The target was a DUF4352 domain-containing protein from Actinomycetota, or possibly one domain of it. The site lay across several of its strands and the adjoining loops.

Target sequence: MADGYSGPVRILDTNGILLTVGTVDLTPEEGGSWGGKLRVFDNTGVAGKALRVGLVIPDGPTVTAQLDPHSVDGEFAISEVFGVGPAPF

The binder was a 125-residue nanobody (VHH), with the starting sequence: QVQLVESGGGSVQAGGSLRLSCAASGNVLRVVMMGWFRQGPGKEREGVASILVGGTVAYYTDSVKGRFTISQDNAKNTIYLQMNSLKPEDTAMYFCAGARELYPGVAPESDYDYWGRGTQVTVSS

Computed backbone of the complex, before any changes:
Amino acid sequence: MADGYSGPVRILDTNGILLTVGTVDLTPEEGGSWGGKLRVFDNTGVAGKALRVGLVIPDGPTVTAQLDPHSVDGEFAISEVFGVGPAPF
Amino acid sequence: QVQLVESGGGSVQAGGSLRLSCAASGNVLRVVMMGWFRQGPGKEREGVASILVGGTVAYYTDSVKGRFTISQDNAKNTIYLQMNSLKPEDTAMYFCAGARELYPGVAPESDYDYWGRGTQVTVSS
Repeated sequence: MADGYSGPVRILDTNGILLTVGTVDLTPEEGGSWGGKLRVFDNTGVAGKALRVGLVIPDGPTVTAQLDPHSVDGEFAISEVFGVGPAPF
Repeated sequence: QVQLVESGGGSVQAGGSLRLSCAASGNVLRVVMMGWFRQGPGKEREGVASILVGGTVAYYTDSVKGRFTISQDNAKNTIYLQMNSLKPEDTAMYFCAGARELYPGVAPESDYDYWGRGTQVTVSS
């Protein structure tokens, strides 16, 4: 599928330090933007926070995104992902 | 591909300790959960412990809580299983496994994508 990325991701702070690991579902949007959802275990350093992060895509680039908290689903916290710059796909 | 290689198995008397290691190589960024499974003689393979790669979240099956500790060294892409107060019932082939998805708890083997060849642990009375 050429339209997005779903799978594992490392989440970095603005200094490149690992915050946690999770999974994403990312898609392109009109106008060249991109975004989607990030899923991490609740009680991680990312859960429930609005953060600017790096997302490390396996076999791909590290991209920048803004995360906003969305919901909790069982033991997972869901954040919305708003991509910054070019999509990694 | 991801390759998983276990080591540290052996024979000990009941009450003894062993430390297992599992080194991951290849496309390790694809792995978000790692864990240990075991298969005793004539038994189905069962989950023992799991850990979030790069994090502190860990889970254990009830029969090993308080005796076994899973840990990791992220720089070496390696997880460990420290096994204390070993019992004859812990005798099994121990397997390292990795998953591409997040799973709370000690998930069934069908949820794991990558497997090592196993290392034997034998506990004599």

Numbering ran sequentially along each chain, without an antibody scheme. All structures and binding outcomes were computed, not measured. Each mutant was built on and compared with the reference, the best design up to that point.

## Mutant 1: Y59D

Binder Y59, in CDR2, hydrogen-bonded to target E75. After Y59D, predicted affinity was about the same. The aspartate held no steady contact, and binder P104 lost target F41, so the hydrogen bond appeared dispensable here.

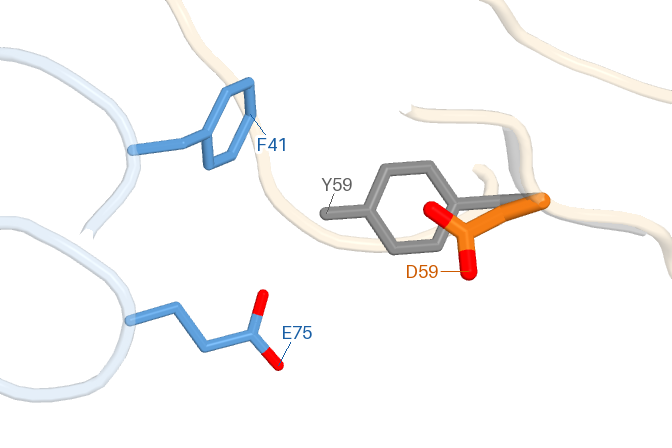
Y59D with target F41 and E75; in close-ups the old side chain is gray, the new one orange and target residues blue. Throughout, dashed lines are the polar contacts of just the one model drawn; a bond that most other predictions lack is treated as absent in the text.

## Mutant 2: Y103F

Binder Y103, in CDR3, only grazed target F41. Modelled binding was essentially unaffected by Y103F. The phenylalanine brushed target F41 and F76, while binder P104 lost F41. The hydroxyl apparently contributed little.

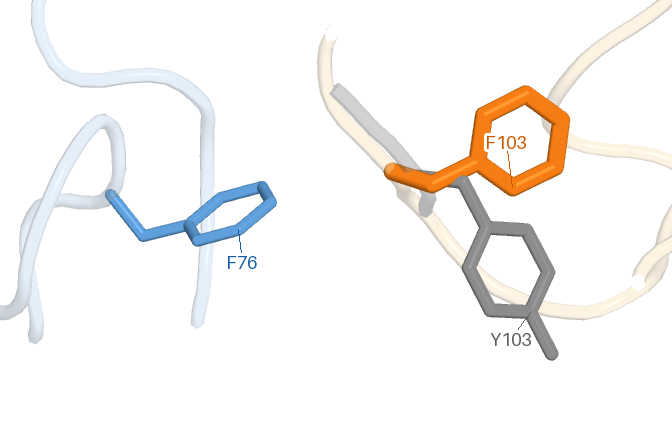
Y103F with target F76.

## Mutant 3: L102A

Binder L102, in CDR3, nestled against target G22, V40, F41 and F76. L102A was predicted to be strongly destabilizing for binding. The mutant could not be placed reliably on the target, probably because a methyl group left this hydrophobic patch unfilled.

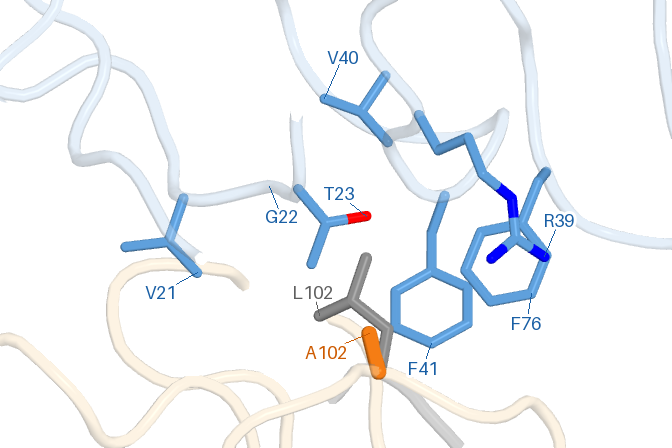
L102A with target residues including G22, V40, F41 and F76.

## Mutant 4: Y103L

Binder Y103 lay at the fringe of the interface, near target F41. Y103L left the nanobody a stronger predicted binder and entered the reference. Leucine also just skimmed F41, so the contacts did not explain the gain.

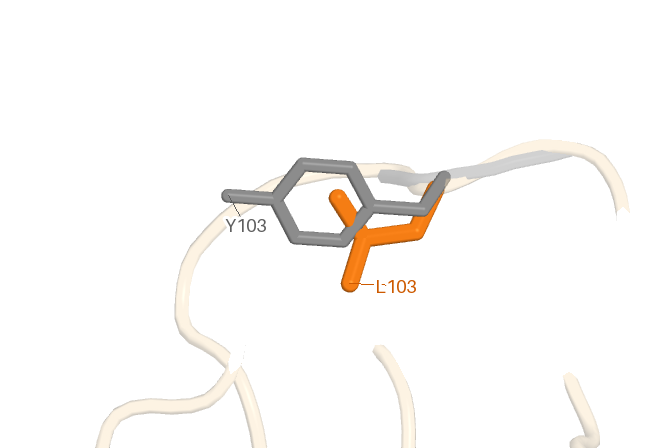
Y103L, with no target residue close enough to be drawn.

## Mutant 5: L29F

Binder L29, in CDR1, rested against target R10 and P58, its backbone hydrogen-bonded to R10. After L29F, predicted affinity was far lower. The ring still met both residues, but the backbone bond disappeared, as did the hydrogen bonds from binder V31 to target R10 and binder Y59 to target E75. The extra bulk may have shifted the binder.

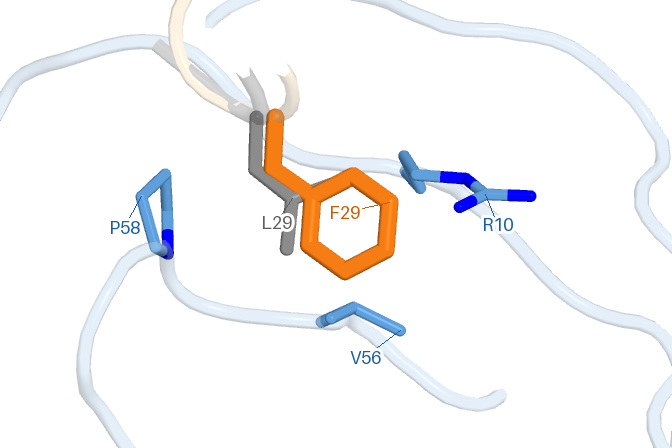
L29F with target R10, V56 and P58.

## Mutant 6: V32F

Binder V32, in CDR1, sat against target P8 and V21. Modelled binding was greatly diminished by V32F. No trustworthy bound arrangement emerged, suggesting that a space suited to valine could not take an aromatic ring.

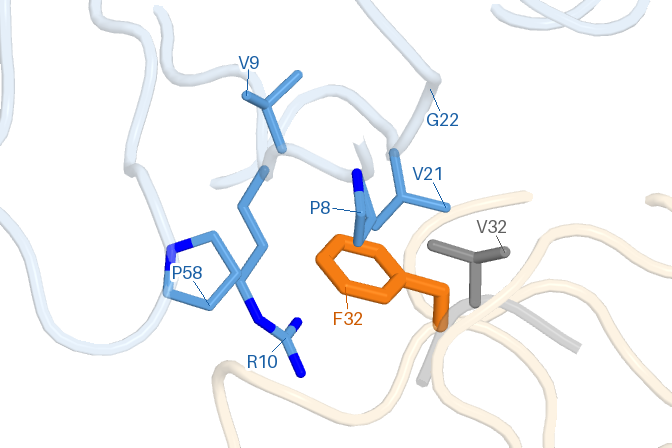
V32F with target residues including P8, R10 and V21.

## Mutant 7: L29I

Binder L29 contacted target R10 and P58. The computed verdict on L29I was destabilizing for binding. Isoleucine kept only P58, and the backbone bonds from binder positions 29 and 31 to R10 were lost. Since isoleucine matches leucine in size, shape seemed to matter here as well as bulk.

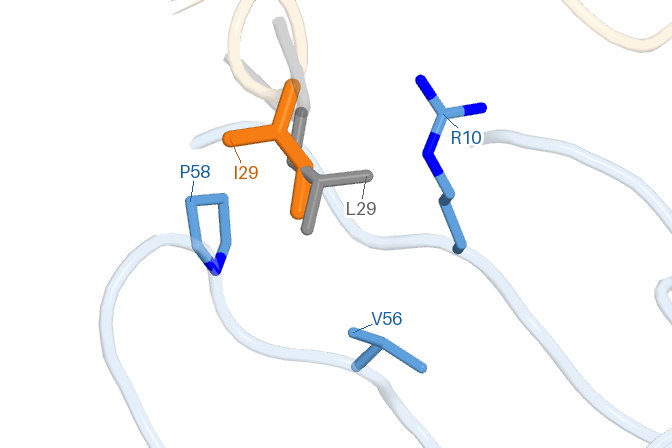
L29I with target R10, V56 and P58.

## Mutant 8: P104Y

Binder P104, in CDR3, lay against target F41, E75 and F76 in the starting model. P104Y made a weaker predicted binder. Tyrosine touched only E75, while binder Y59 traded its hydrogen bond to E75 for contact with F41. The large ring may have fitted this corner poorly.

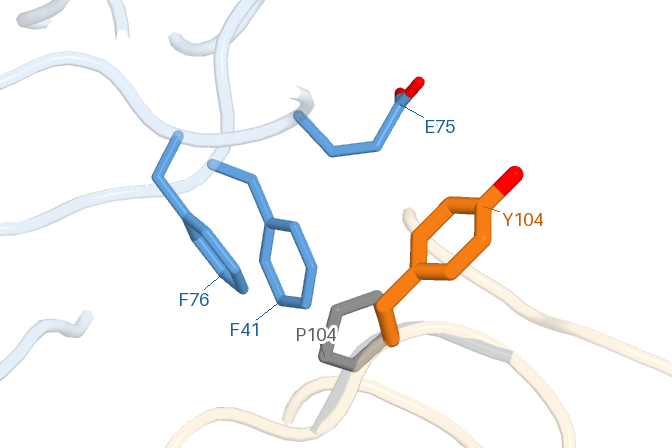
P104Y with target F41, E75 and F76.

## Mutant 9: G54L

Binder G54, in CDR2, made only glancing contact with target L18 and V21. After G54L, predicted affinity was higher, and the mutant became the reference. Leucine reached target R10, L18 and V21, probably covering nonpolar surface that glycine had left open. The backbone bonds from binder L29 and V31 to R10 were lost, so losing them was not necessarily costly.

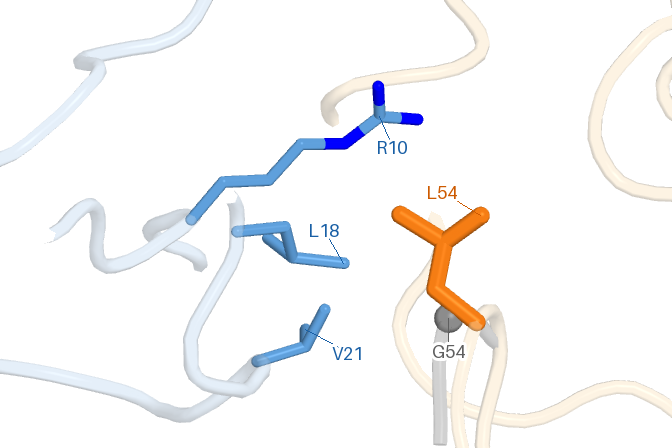
G54L with target R10, L18 and V21.

## Mutant 10: N27D

Binder N27, in CDR1, lightly touched target D59. Modelled binding was largely unaffected by N27D. The mutation put a negative charge near D59, but any repulsion seemed small, perhaps softened by solvent.

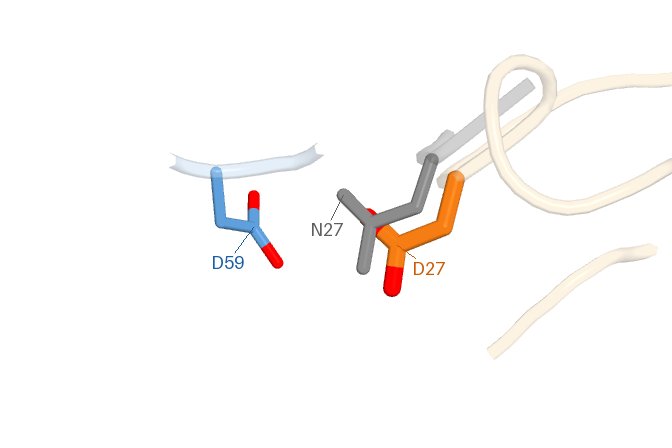
N27D with target D59.

## Mutant 11: P104K

Binder P104 contacted target F41, E75 and F76. P104K was predicted to be roughly neutral for binding. Lysine leaned on F76 without forming a salt bridge to E75, and binder Y59 picked up F41. A flexible chain may have been easier to accommodate than tyrosine's ring.

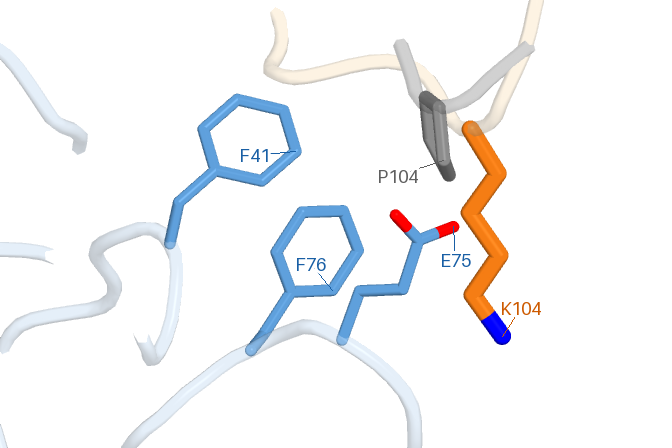
P104K with target F41, E75 and F76.

## Mutant 12: L102Q

In the reference, binder L102 fitted among target G22, R39, V40, F41 and F76. L102Q left a far weaker predicted binder. As with alanine, the complex could not be modelled with confidence. Glutamine is close to leucine in size but polar, so the patch appeared to need nonpolar character as well as volume.

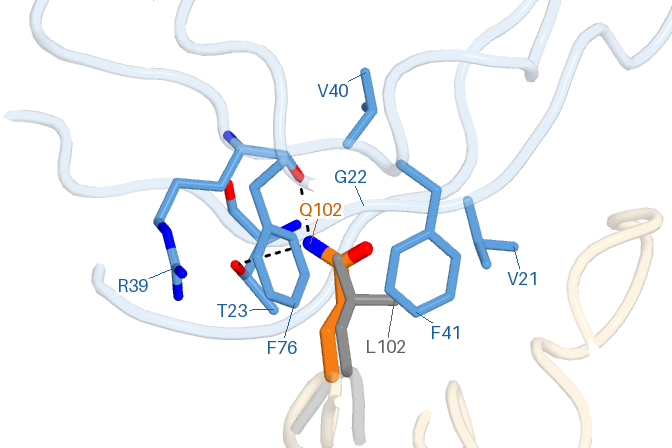
L102Q with target residues including G22, R39, V40, F41 and F76.

## Mutant 13: R30P

Binder R30, in CDR1, touched target P58 and formed a salt bridge with target D59. After R30P, predicted affinity was higher, and the mutation was carried forward. Proline kept P58, binder N27 gained a hydrogen bond to D59, and binder L52 reached target V21. Proline restricts the backbone and may have set the loop favorably enough to outweigh the lost salt bridge.

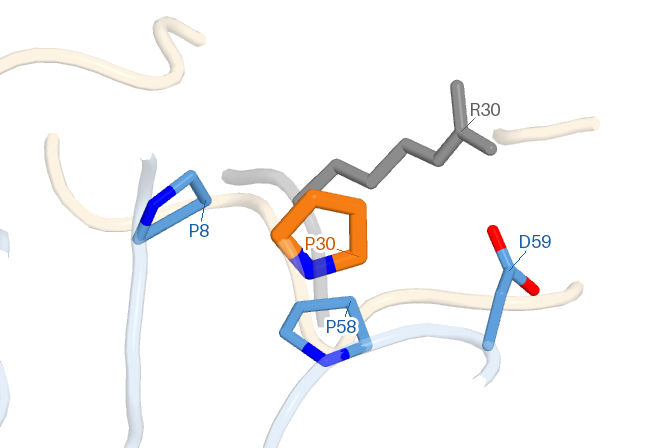
R30P with target P8, P58 and D59.

## Mutant 14: L54I

By this point, binder L54 rested mainly on target L18. Modelled binding was enhanced by L54I, which joined the reference. Isoleucine met target L18 and T20, the backbones of binder V28 and V31 hydrogen-bonded to target R10, and binder Y59 gained target F41. Both aliphatic residues supplied bulk that glycine lacked, but branching nearer the backbone perhaps seated the binder better.

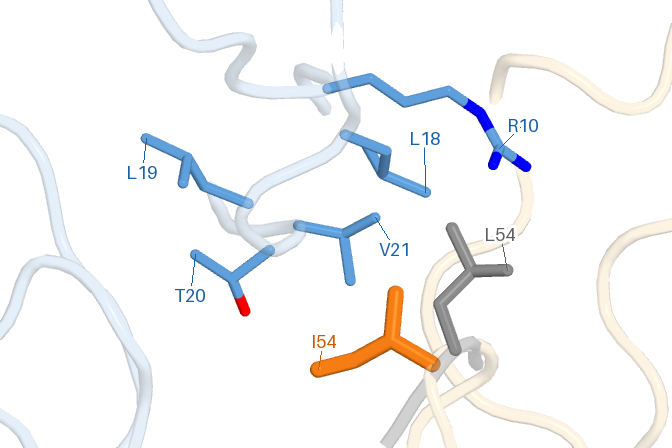
L54I with target R10, L18, L19, T20 and V21.

## Mutant 15: L103F

Binder L103 was in marginal contact with target F41. The computed verdict on L103F was about neutral for binding. Phenylalanine grazed target F41 and F76, while binder Y59 lost its packing against target E75 and binder P104 lost F41. Phenylalanine had now matched both tyrosine and leucine, in different backgrounds, leaving no clear rule for this position.

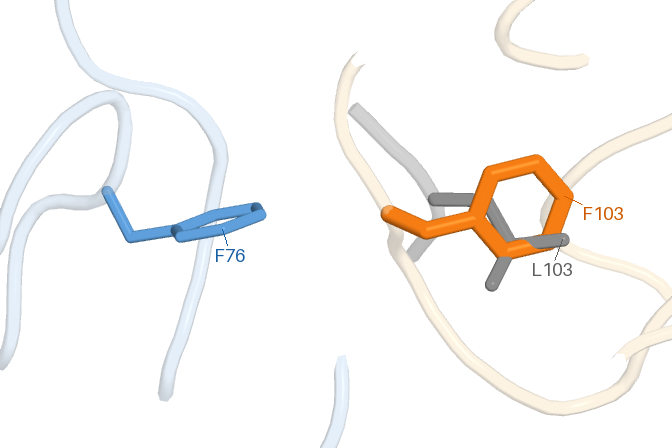
L103F with target F76.

## Mutant 16: P104S

Binder P104 lay against target F41 and F76. P104S left an about equally good predicted binder. Serine hydrogen-bonded to target E75 instead, and binder V31 lost its backbone bond to target R10. The new polar contact may have offset the losses.

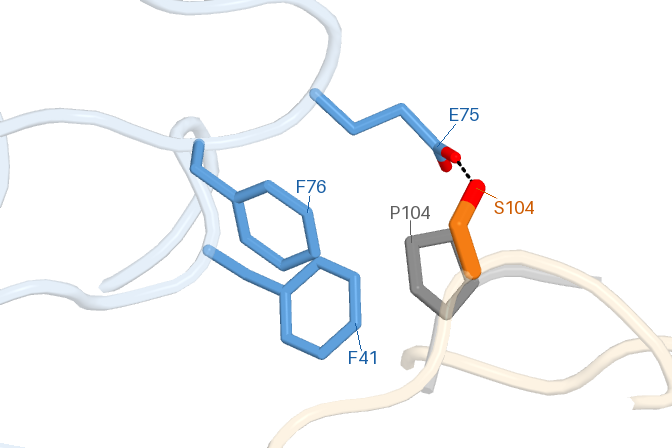
P104S with target F41, E75 and F76.

## Mutant 17: V57T

Binder V57, in CDR2, pressed against target F41. After V57T, predicted affinity was about the same. The similarly shaped threonine kept F41 and added a hydrogen bond to target N43, but binder V31 lost its backbone bond to target R10 and binder Y59 lost F41. These changes possibly cancelled out.

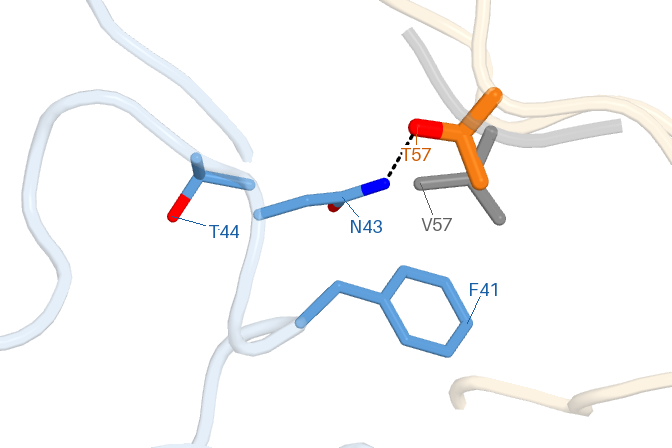
V57T with target F41, N43 and T44.

## Mutant 18: T56I

Binder T56, in CDR2, scarcely reached target T44. Modelled binding was essentially unaffected by T56I. Isoleucine found no lasting contact, suggesting that added hydrophobicity offered little without a surface to cover.

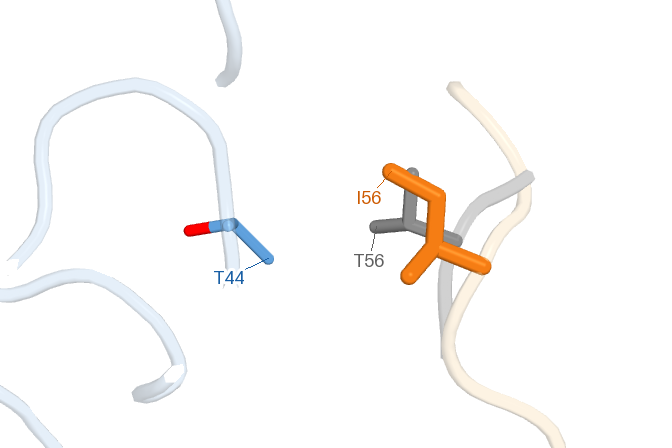
T56I with target T44.

## The best design

The best design was mutant 14, which carried R30P+G54I+Y103L relative to the start. Its interface was modelled with confidence, and its predicted binding was far better than that of the starting nanobody.

Final sequence: QVQLVESGGGSVQAGGSLRLSCAASGNVLPVVMMGWFRQGPGKEREGVASILVIGTVAYYTDSVKGRFTISQDNAKNTIYLQMNSLKPEDTAMYFCAGARELLPGVAPESDYDYWGRGTQVTVSS

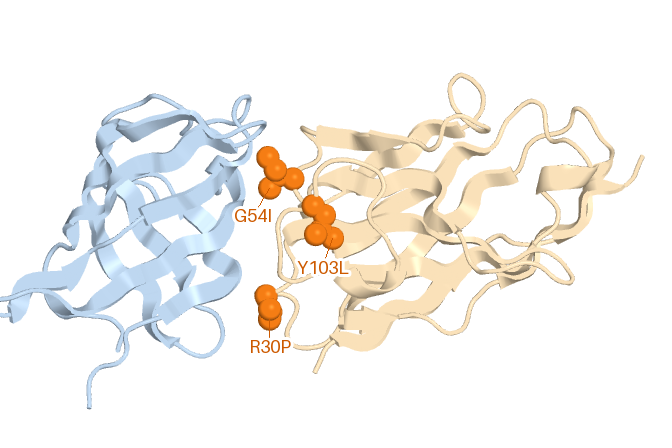
The whole final complex, with the target pale blue, the binder pale orange and the side chains that differ from the start as orange spheres.

## What the target wanted

The predictions favored closely fitted aliphatic side chains at the core of the interface. Binder position 102 needed a sizeable nonpolar residue, with leucine filling the patch at target G22, R39, V40, F41 and F76. Binder 32 favored compact valine against target P8 and V21, and binder 29 favored leucine against target R10, V56 and P58. At binder 54, isoleucine did best, covering target L18 and T20. Binder M33, L52, V57, Y59 and P104 also surrounded target F41 in the final model.

Proline was favored over arginine at binder 30, beside target P58. Leucine was favored over tyrosine at binder 103, for reasons the contacts did not reveal. Individual polar contacts counted for less: the salt bridge to target D59 and the hydrogen bond from binder Y59 to target E75 were expendable, and new hydrogen bonds from binder 57 or 104 brought no net predicted gain.

The changes to avoid in the binder, according to the predictions, were a small or polar residue at 102, an aromatic ring at 29, 32 or 104, and isoleucine at 29.